Replacements in a nanobody against a WYL domain-containing protein

The target, a WYL domain-containing protein from Candidatus Aeolococcaceae: MPTHDVTRVIESAVGERQVLRVTYAALDGTTATIEVEPLAIRFNKSKHRVLWVWSRRHGHVEELLWDGIEGAVPTGENFAPRPWIEPES

The starting nanobody, numbered sequentially like the target: QVQLQESGGGSVQAGGSLKLSCAASGRTSSILLMGWFRQAPGQDREFVATIMSGGATSYADSVKGRFTISRDNAKNTGYLQMNSLKPEDTAVYYCAARDRNTGRLSDGFDYWGQGTQVTVSS

Predicted complex (target, then binder):
């Protein structure tokens, strides 16, 4: 579980459409810092809590496993609303 | 701070099954990932499977469909069910765990067991 502070940052950024720099621990044990547009906090079809993001690097919607989020900092940039549909996972 | 102890290794004929256990002790409440790695003679240690505290899993291609990782967070124990074993699965199997580390930028696993031998004969 992310800390209360990290959770509050993400929830605010979803609501206010703030671009985030996220520190993310993947299932393979690697850690990355990524810039994302946070879209929604949901449960995916496998019943895992996720943050749905638009990945600025990859140009599409991705899921980040909630438990893997180790940090989040607003970049100071906001993003425009975009239509998106939750992908099949 | 966290100690890992593997059990359940042994010898089995090809096509057989084994279940490995990894008991974690110490300050286990911060464990994010539990994983299994293996090392065959003359080879580098290779990834087998991981499971996140929320239950999401990942597997090496060589074991998908044959191996199942699970964890019991209440018992601080991870498991690797190995079915349809092949001679190429012969290796020392290591349990590993990674703490949740808010704010650090480091890769890998923090704690390692001493290993348990799995031998699959044809």
């Amino acid at each position: 579980m992310p800390t209360h502070d990290v959770t509050r940052v993400i929830e605010s950024a979803v609501g206010e459409r703030q671009v985030l720099r996220v520190t993310y621990a993947a299932l393979d044990g690697t850690t990355a810092t990524i810039e994302v547009e946070p879209l929604a906090i949901r449960f995916n079809k496998s019943k895992h809590r996720v943050l749905w993001v638009w990945s600025r690097r990859h140009g599409h919607v991705e899921e980040l496993l909630w438990d893997g989020i180790e940090g989040a900092v607003p970049t100071g940039e906001n993003f425009a609303p975009r239509p998106w549909i939750e992908p099949e996972s | 701070q966290v100690q890992l102890q593997e059990s359940g290794g042994g010898s089995v004929q090809a096509g057989g099954s084994l279940k490995l256990s990894c008991a974690a002790s110490g300050r286990t409440s911060s464990i994010l990932l539990m994983g299994w790695f293996r090392q065959a003679p003359g080879q580098d240690r290779e990834f087998v499977a991981t499971i996140m505290s929320g239950g999401a899993t990942s597997y090496a291609d060589s074991v998908k469909g044959r191996f199942t990782i699970s964890r019991d967070n209440a018992k601080n124990t991870g498991y690797l069910q190995m079915n349809s074993l092949k001679p190429e699965d012969t290796a020392v199997y290591y349990c590993a765990a990674r703490d949740r580390n808010t704010g650090r930028l480091s890769d890998g696993f923090d704690y390692w067991g001493q290993g348990t031998q799995v031998t699959v004969s044809s």

All structures and binding effects described here are computed predictions, not measurements.

1. Problem: How does S58A, in the binder's CDR2, compare with the starting design? Solution: It is predicted to be tolerated, scoring about level. Ser58 rests against Leu27 in a target loop, and Ala58 does the same, so the hydroxyl seems dispensable. Elsewhere, binder Arg98 gains a hydrogen bond to the backbone of target Gly29. The starting design remains the incumbent.

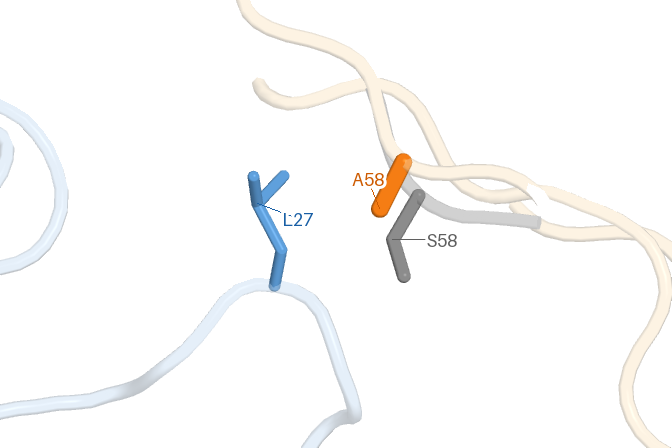
S58A beside target Leu27, with the old side chain gray, the new one orange and the target's residues blue. Each close-up shows one of several predicted models, with close polar atoms joined by dashes; the text follows the consensus of the predictions, so the two can differ.

2. Problem: What does A56V do in CDR2? Solution: This candidate is predicted to bind worse than the incumbent and is dropped. Ala56 nestles against target Leu27, His48 and Leu65, whereas the valine version has no reliable modelled placement. A hydrophobic patch might seem to invite valine, but its branching next to the backbone may fit poorly here.

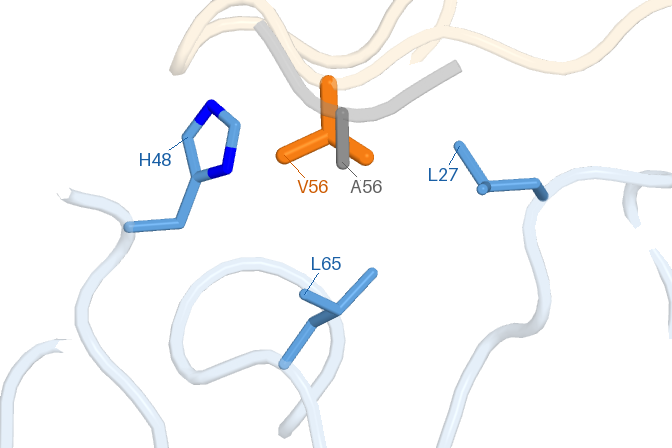
A56V with target Leu27, His48 and Leu65.

3. Problem: How does S30N/G54A, spanning CDR1 and CDR2, fare? Solution: It scores above the incumbent and takes its place. Binder position 30 makes no lasting contact as either residue. Ala54 keeps glycine's backbone hydrogen bond to Asp67, in a target helix, and adds packing against it. Binder Ser53 gains a backbone hydrogen bond to that aspartate and Met52 reaches target Ala26, while Arg100 loses its bond to the backbone of target Met1. A snugger CDR2 is a plausible explanation, though neither replacement is tested alone.

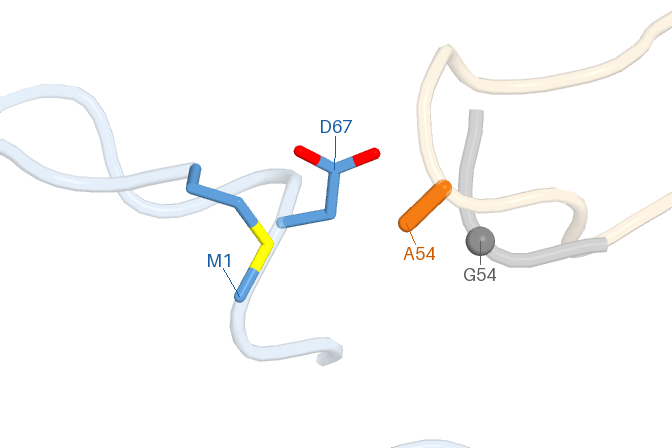
G54A with target Met1 and Asp67.

4. Problem: What follows from N101P/G103A in CDR3? Solution: The pair is predicted to be severely damaging and is discarded. Asn101 hydrogen-bonds through its backbone to target Glu70, and Gly103 has no persistent contact. The candidate yields no dependable complex. Proline lacks a backbone NH to donate, and both replacements restrict the loop's shape, so either could be responsible.

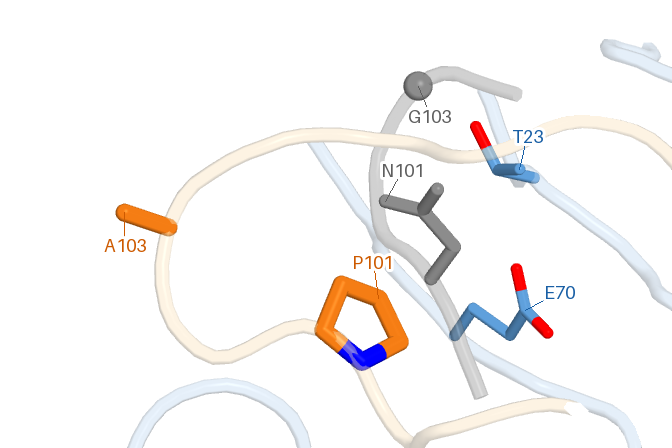
N101P/G103A with target Thr23 and Glu70.

5. Problem: Where does S58F/S106T, in CDR2 and CDR3, stand against the incumbent? Solution: It scores below it and is not kept. Phe58 retains the contact with target Leu27 and extends to Asp28, while Thr106 preserves serine's backbone hydrogen bond to target Thr31. These contacts do not explain the decline, but they show that touching more of the target need not improve the prediction.

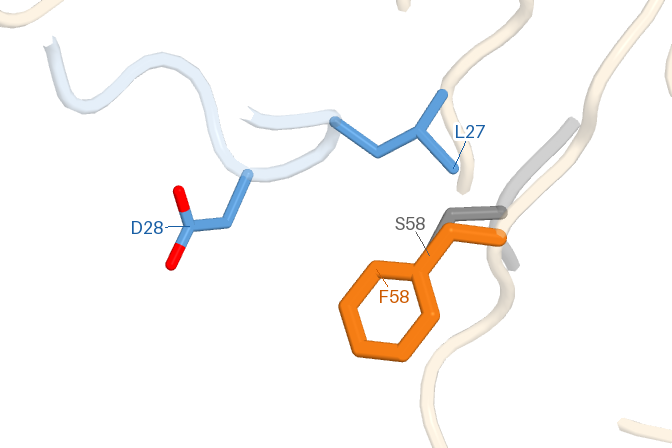
S58F with target Leu27 and Asp28.

6. Problem: What is the effect of D99L in CDR3? Solution: The candidate is predicted to bind better and becomes the incumbent. Both aspartate and leucine only graze target Glu70. Binder Met52 even loses its packing with target Ala26, as does Arg100 with target Met1, so the contacts offer no explanation. Removing a negative charge near the glutamate may relieve repulsion.

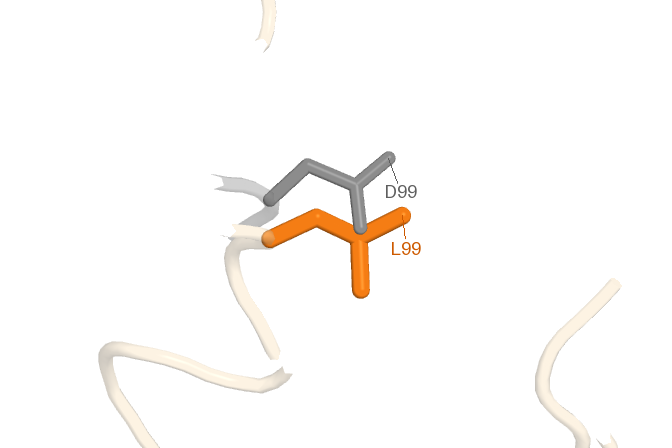
D99L, with no target residue near enough to be drawn.

7. Problem: How does L32E in CDR1 turn out? Solution: It is predicted to bind far worse, and the incumbent stays. Leu32 lies against target Asp67, but with glutamate there the model finds no convincing pose. Losing leucine's fit while bringing a carboxylate up to another probably accounts for this.

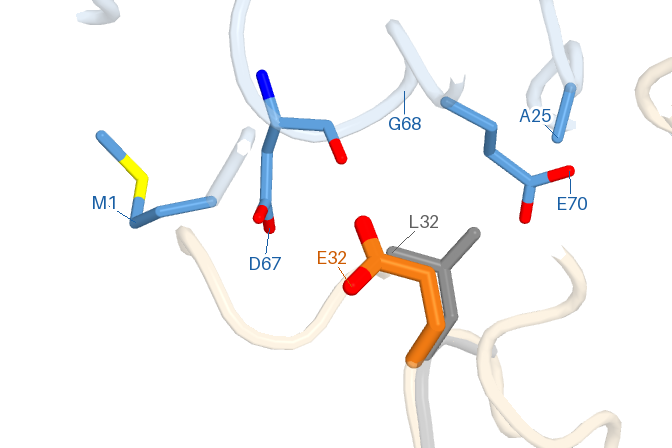
L32E overlaid on the earlier design's pose, with target Met1, Ala25, Asp67, Gly68 and Glu70.

8. Problem: What happens with G55E/R100P, in CDR2 and CDR3? Solution: This candidate scores far below the incumbent and is set aside. Gly55 only brushes target His48, while Arg100 forms a salt bridge with target Asp67 and a hydrogen bond to its backbone. No trustworthy complex emerges after the replacements. Proline cannot supply arginine's charge, and glutamate may disturb a turn that relies on glycine's flexibility; their effects cannot be separated.

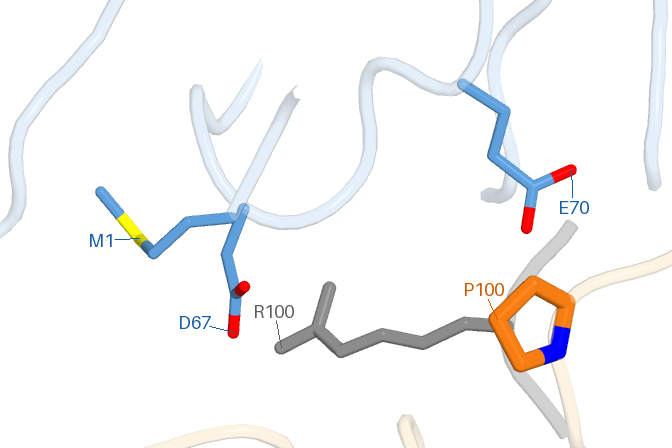
R100P overlaid on the earlier design's pose, with target Met1, Asp67 and Glu70.

9. Problem: What about G55L by itself? Solution: It is predicted to be highly damaging and is not carried forward. Gly55 has only a glancing contact with target His48, yet leucine leaves the binder without a reliable placement. Since both candidates that replace this glycine lose the pose, CDR2 may need its backbone freedom or its lack of a side chain.

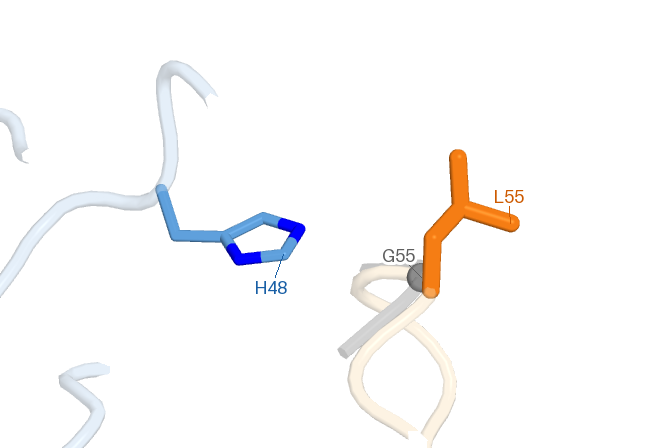
G55L beside target His48.

10. Problem: How does A54G/S58G in CDR2 compare? Solution: It is predicted to bind worse, so the incumbent holds. Gly54 keeps the backbone hydrogen bond to target Asp67 but gives up alanine's packing, and Gly58 scarcely reaches target Leu27. Binder Arg100 regains contact with target Met1. Thinner packing and a floppier loop could explain the result, without showing which glycine costs more.

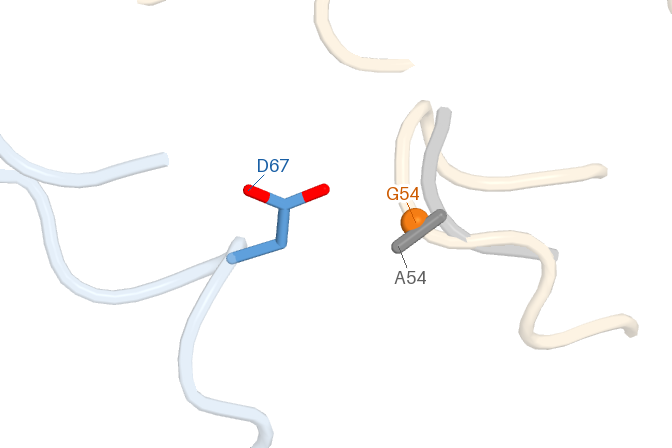
A54G beside target Asp67.

11. Problem: What does R98D/R104G do in CDR3? Solution: The pair scores far below the incumbent and is rejected. Arg98 hydrogen-bonds to target Thr31 and forms a salt bridge with target Glu70, whereas Arg104 just skims Thr31. The candidate has no credible modelled pose. Reversing the charge facing Glu70 is a likely cause, although losing Arg104 may also matter.

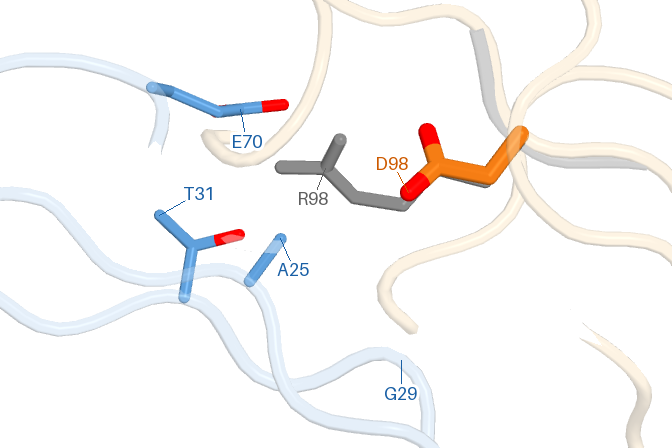
R98D overlaid on the earlier design's pose, with target Ala25, Gly29, Thr31 and Glu70.

12. Problem: What is the result of L32M in CDR1? Solution: It is predicted to bind much worse, and leucine stays. Leucine's packing against target Asp67 gives way to faint contacts with target Ala25, Asp67 and Glu70, even as binder Arg100 gains packing and a hydrogen bond with target Met1. With glutamate also faring badly, leucine's branched shape seems to matter beyond its hydrophobicity.

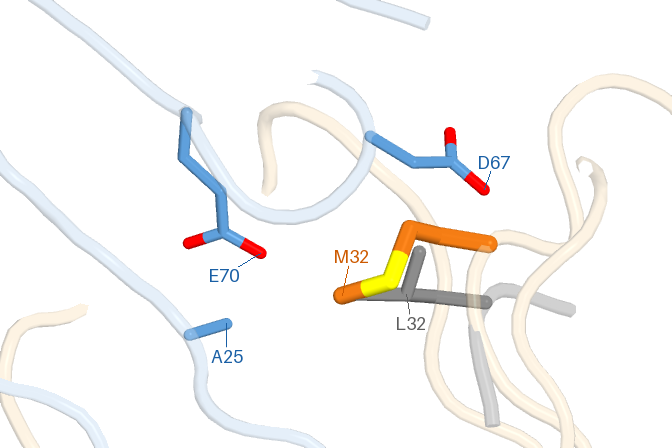
L32M with target Ala25, Asp67 and Glu70.

13. Problem: How does S53H/A56S in CDR2 perform? Solution: It is predicted to be strongly damaging and is dropped. His53 keeps the backbone hydrogen bond to target Asp67 but loses the one made by serine's hydroxyl. Ser56 still touches target Leu27 and Leu65, but no longer His48. Both the missing bond and a polar group beside the leucines could contribute.

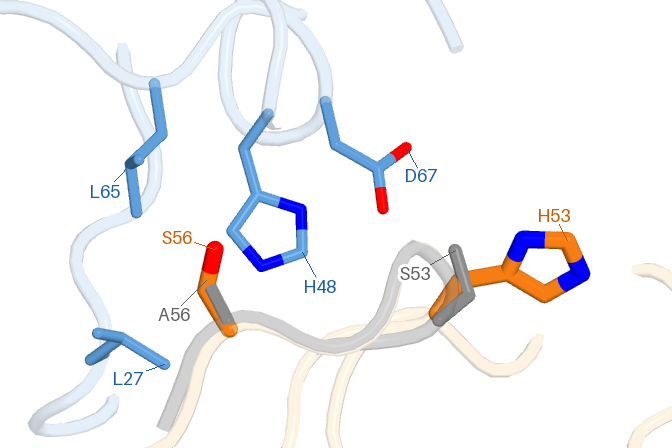
S53H/A56S with target Leu27, His48, Leu65 and Asp67.

14. Problem: What comes of R98K/L105D in CDR3? Solution: This candidate scores above the incumbent and replaces it. Lys98 gives up arginine's salt bridge with target Glu70, keeps the hydrogen bond to target Thr31, and both packs against target Gly29 and bonds to its backbone. Leu105 only grazes target Thr31 and Thr33, whereas Asp105 sits against target Thr31 and Ala32 and hydrogen-bonds to the backbone and side chain of Thr33. Binder Ser106 now pairs backbone to backbone with Thr31. A closer polar match to this target strand probably helps, though the credit belongs to the pair.

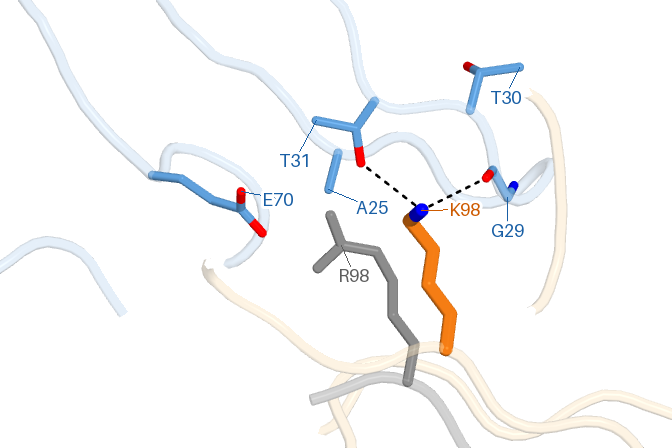
R98K with target Ala25, Gly29, Thr30, Thr31 and Glu70.

15. Problem: What does K98N/R100K do in the same loop? Solution: It is predicted to bind far worse and is not retained. Asn98 loses lysine's hold on target Gly29 and Thr31, and Lys100 does not maintain arginine's salt bridge with target Asp67. The binder shifts, with its Asp105 no longer packing against target Thr31 and Ala32 and its Gly108 losing a backbone bond to Gly29. Asparagine may be too short, and lysine may lack the needed geometry, but neither is isolated.

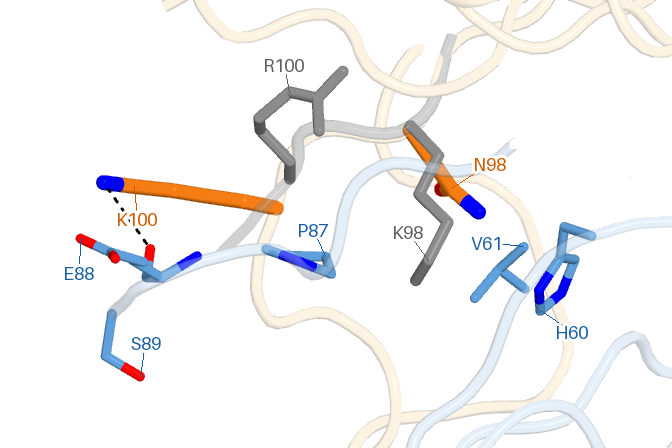
K98N/R100K with the old binder overlaid on the new pose, showing target His60, Val61, Pro87, Glu88 and Ser89.

16. Problem: How does A56Y in CDR2 fare? Solution: It scores below the incumbent, which stays. In the incumbent, Ala56 touches target His48 and Leu65. Tyr56 keeps these contacts, adds target Leu27 and hydrogen-bonds to the backbone of target Arg49, but binder Asn101 stops packing against target Glu70. Accommodating the ring may cost fit elsewhere, though the contacts do not settle the matter.

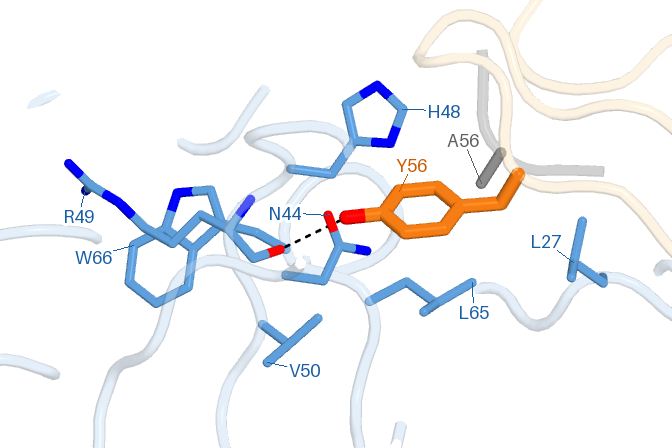
A56Y with target Leu27, Asn44, His48, Arg49, Val50, Leu65 and Trp66.

The best design overall is candidate 14, carrying S30N/G54A/R98K/D99L/L105D. It is predicted to bind far better than the starting nanobody, with a confidently modelled interface.

Its sequence: QVQLQESGGGSVQAGGSLKLSCAASGRTSNILLMGWFRQAPGQDREFVATIMSAGATSYADSVKGRFTISRDNAKNTGYLQMNSLKPEDTAVYYCAAKLRNTGRDSDGFDYWGQGTQVTVSS

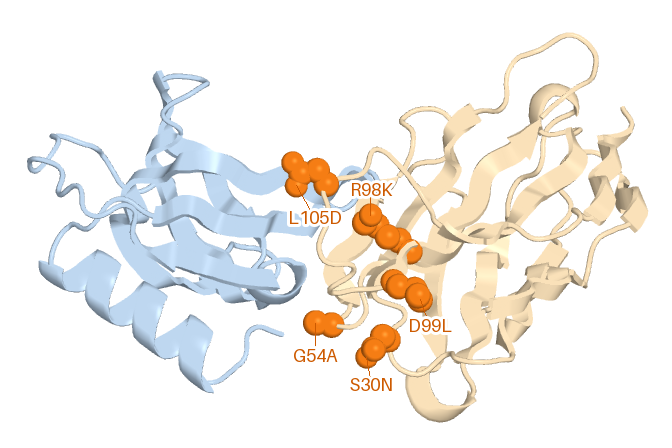
The final complex, with the target pale blue, the binder pale orange and side chains that differ from the start as orange spheres.

The predictions favor a binder that covers target Leu27 and Leu65 with close nonpolar packing and offers hydrogen-bond donors to target Asp67. Binder Leu33 and Met52 pack against Leu27, and Thr50 bonds to its backbone, though these positions are never varied. Around them, CDR2 does best with small residues: Ser53 and Ala54 at Asp67, glycine at 55, alanine at 56, and serine or alanine at 58. Leucine is preferred at binder position 32, although it is not among the final design's direct contacts.

In CDR3, the predictions favor polar partners for the target strand from Gly29 to Thr33: binder Lys98 together with Asp105, supported by backbone bonds from Ser106 and Gly108. They also favor keeping binder Arg100 opposite target Asp67, Asn101 against target Glu70, and leucine rather than aspartate at 99.

On their own, glutamate or methionine at binder position 32, leucine at 55, and valine or tyrosine at 56 are predicted to weaken binding. Proline at 100 or 101, and aspartate or asparagine at 98, also look best avoided, though that evidence comes only from paired replacements.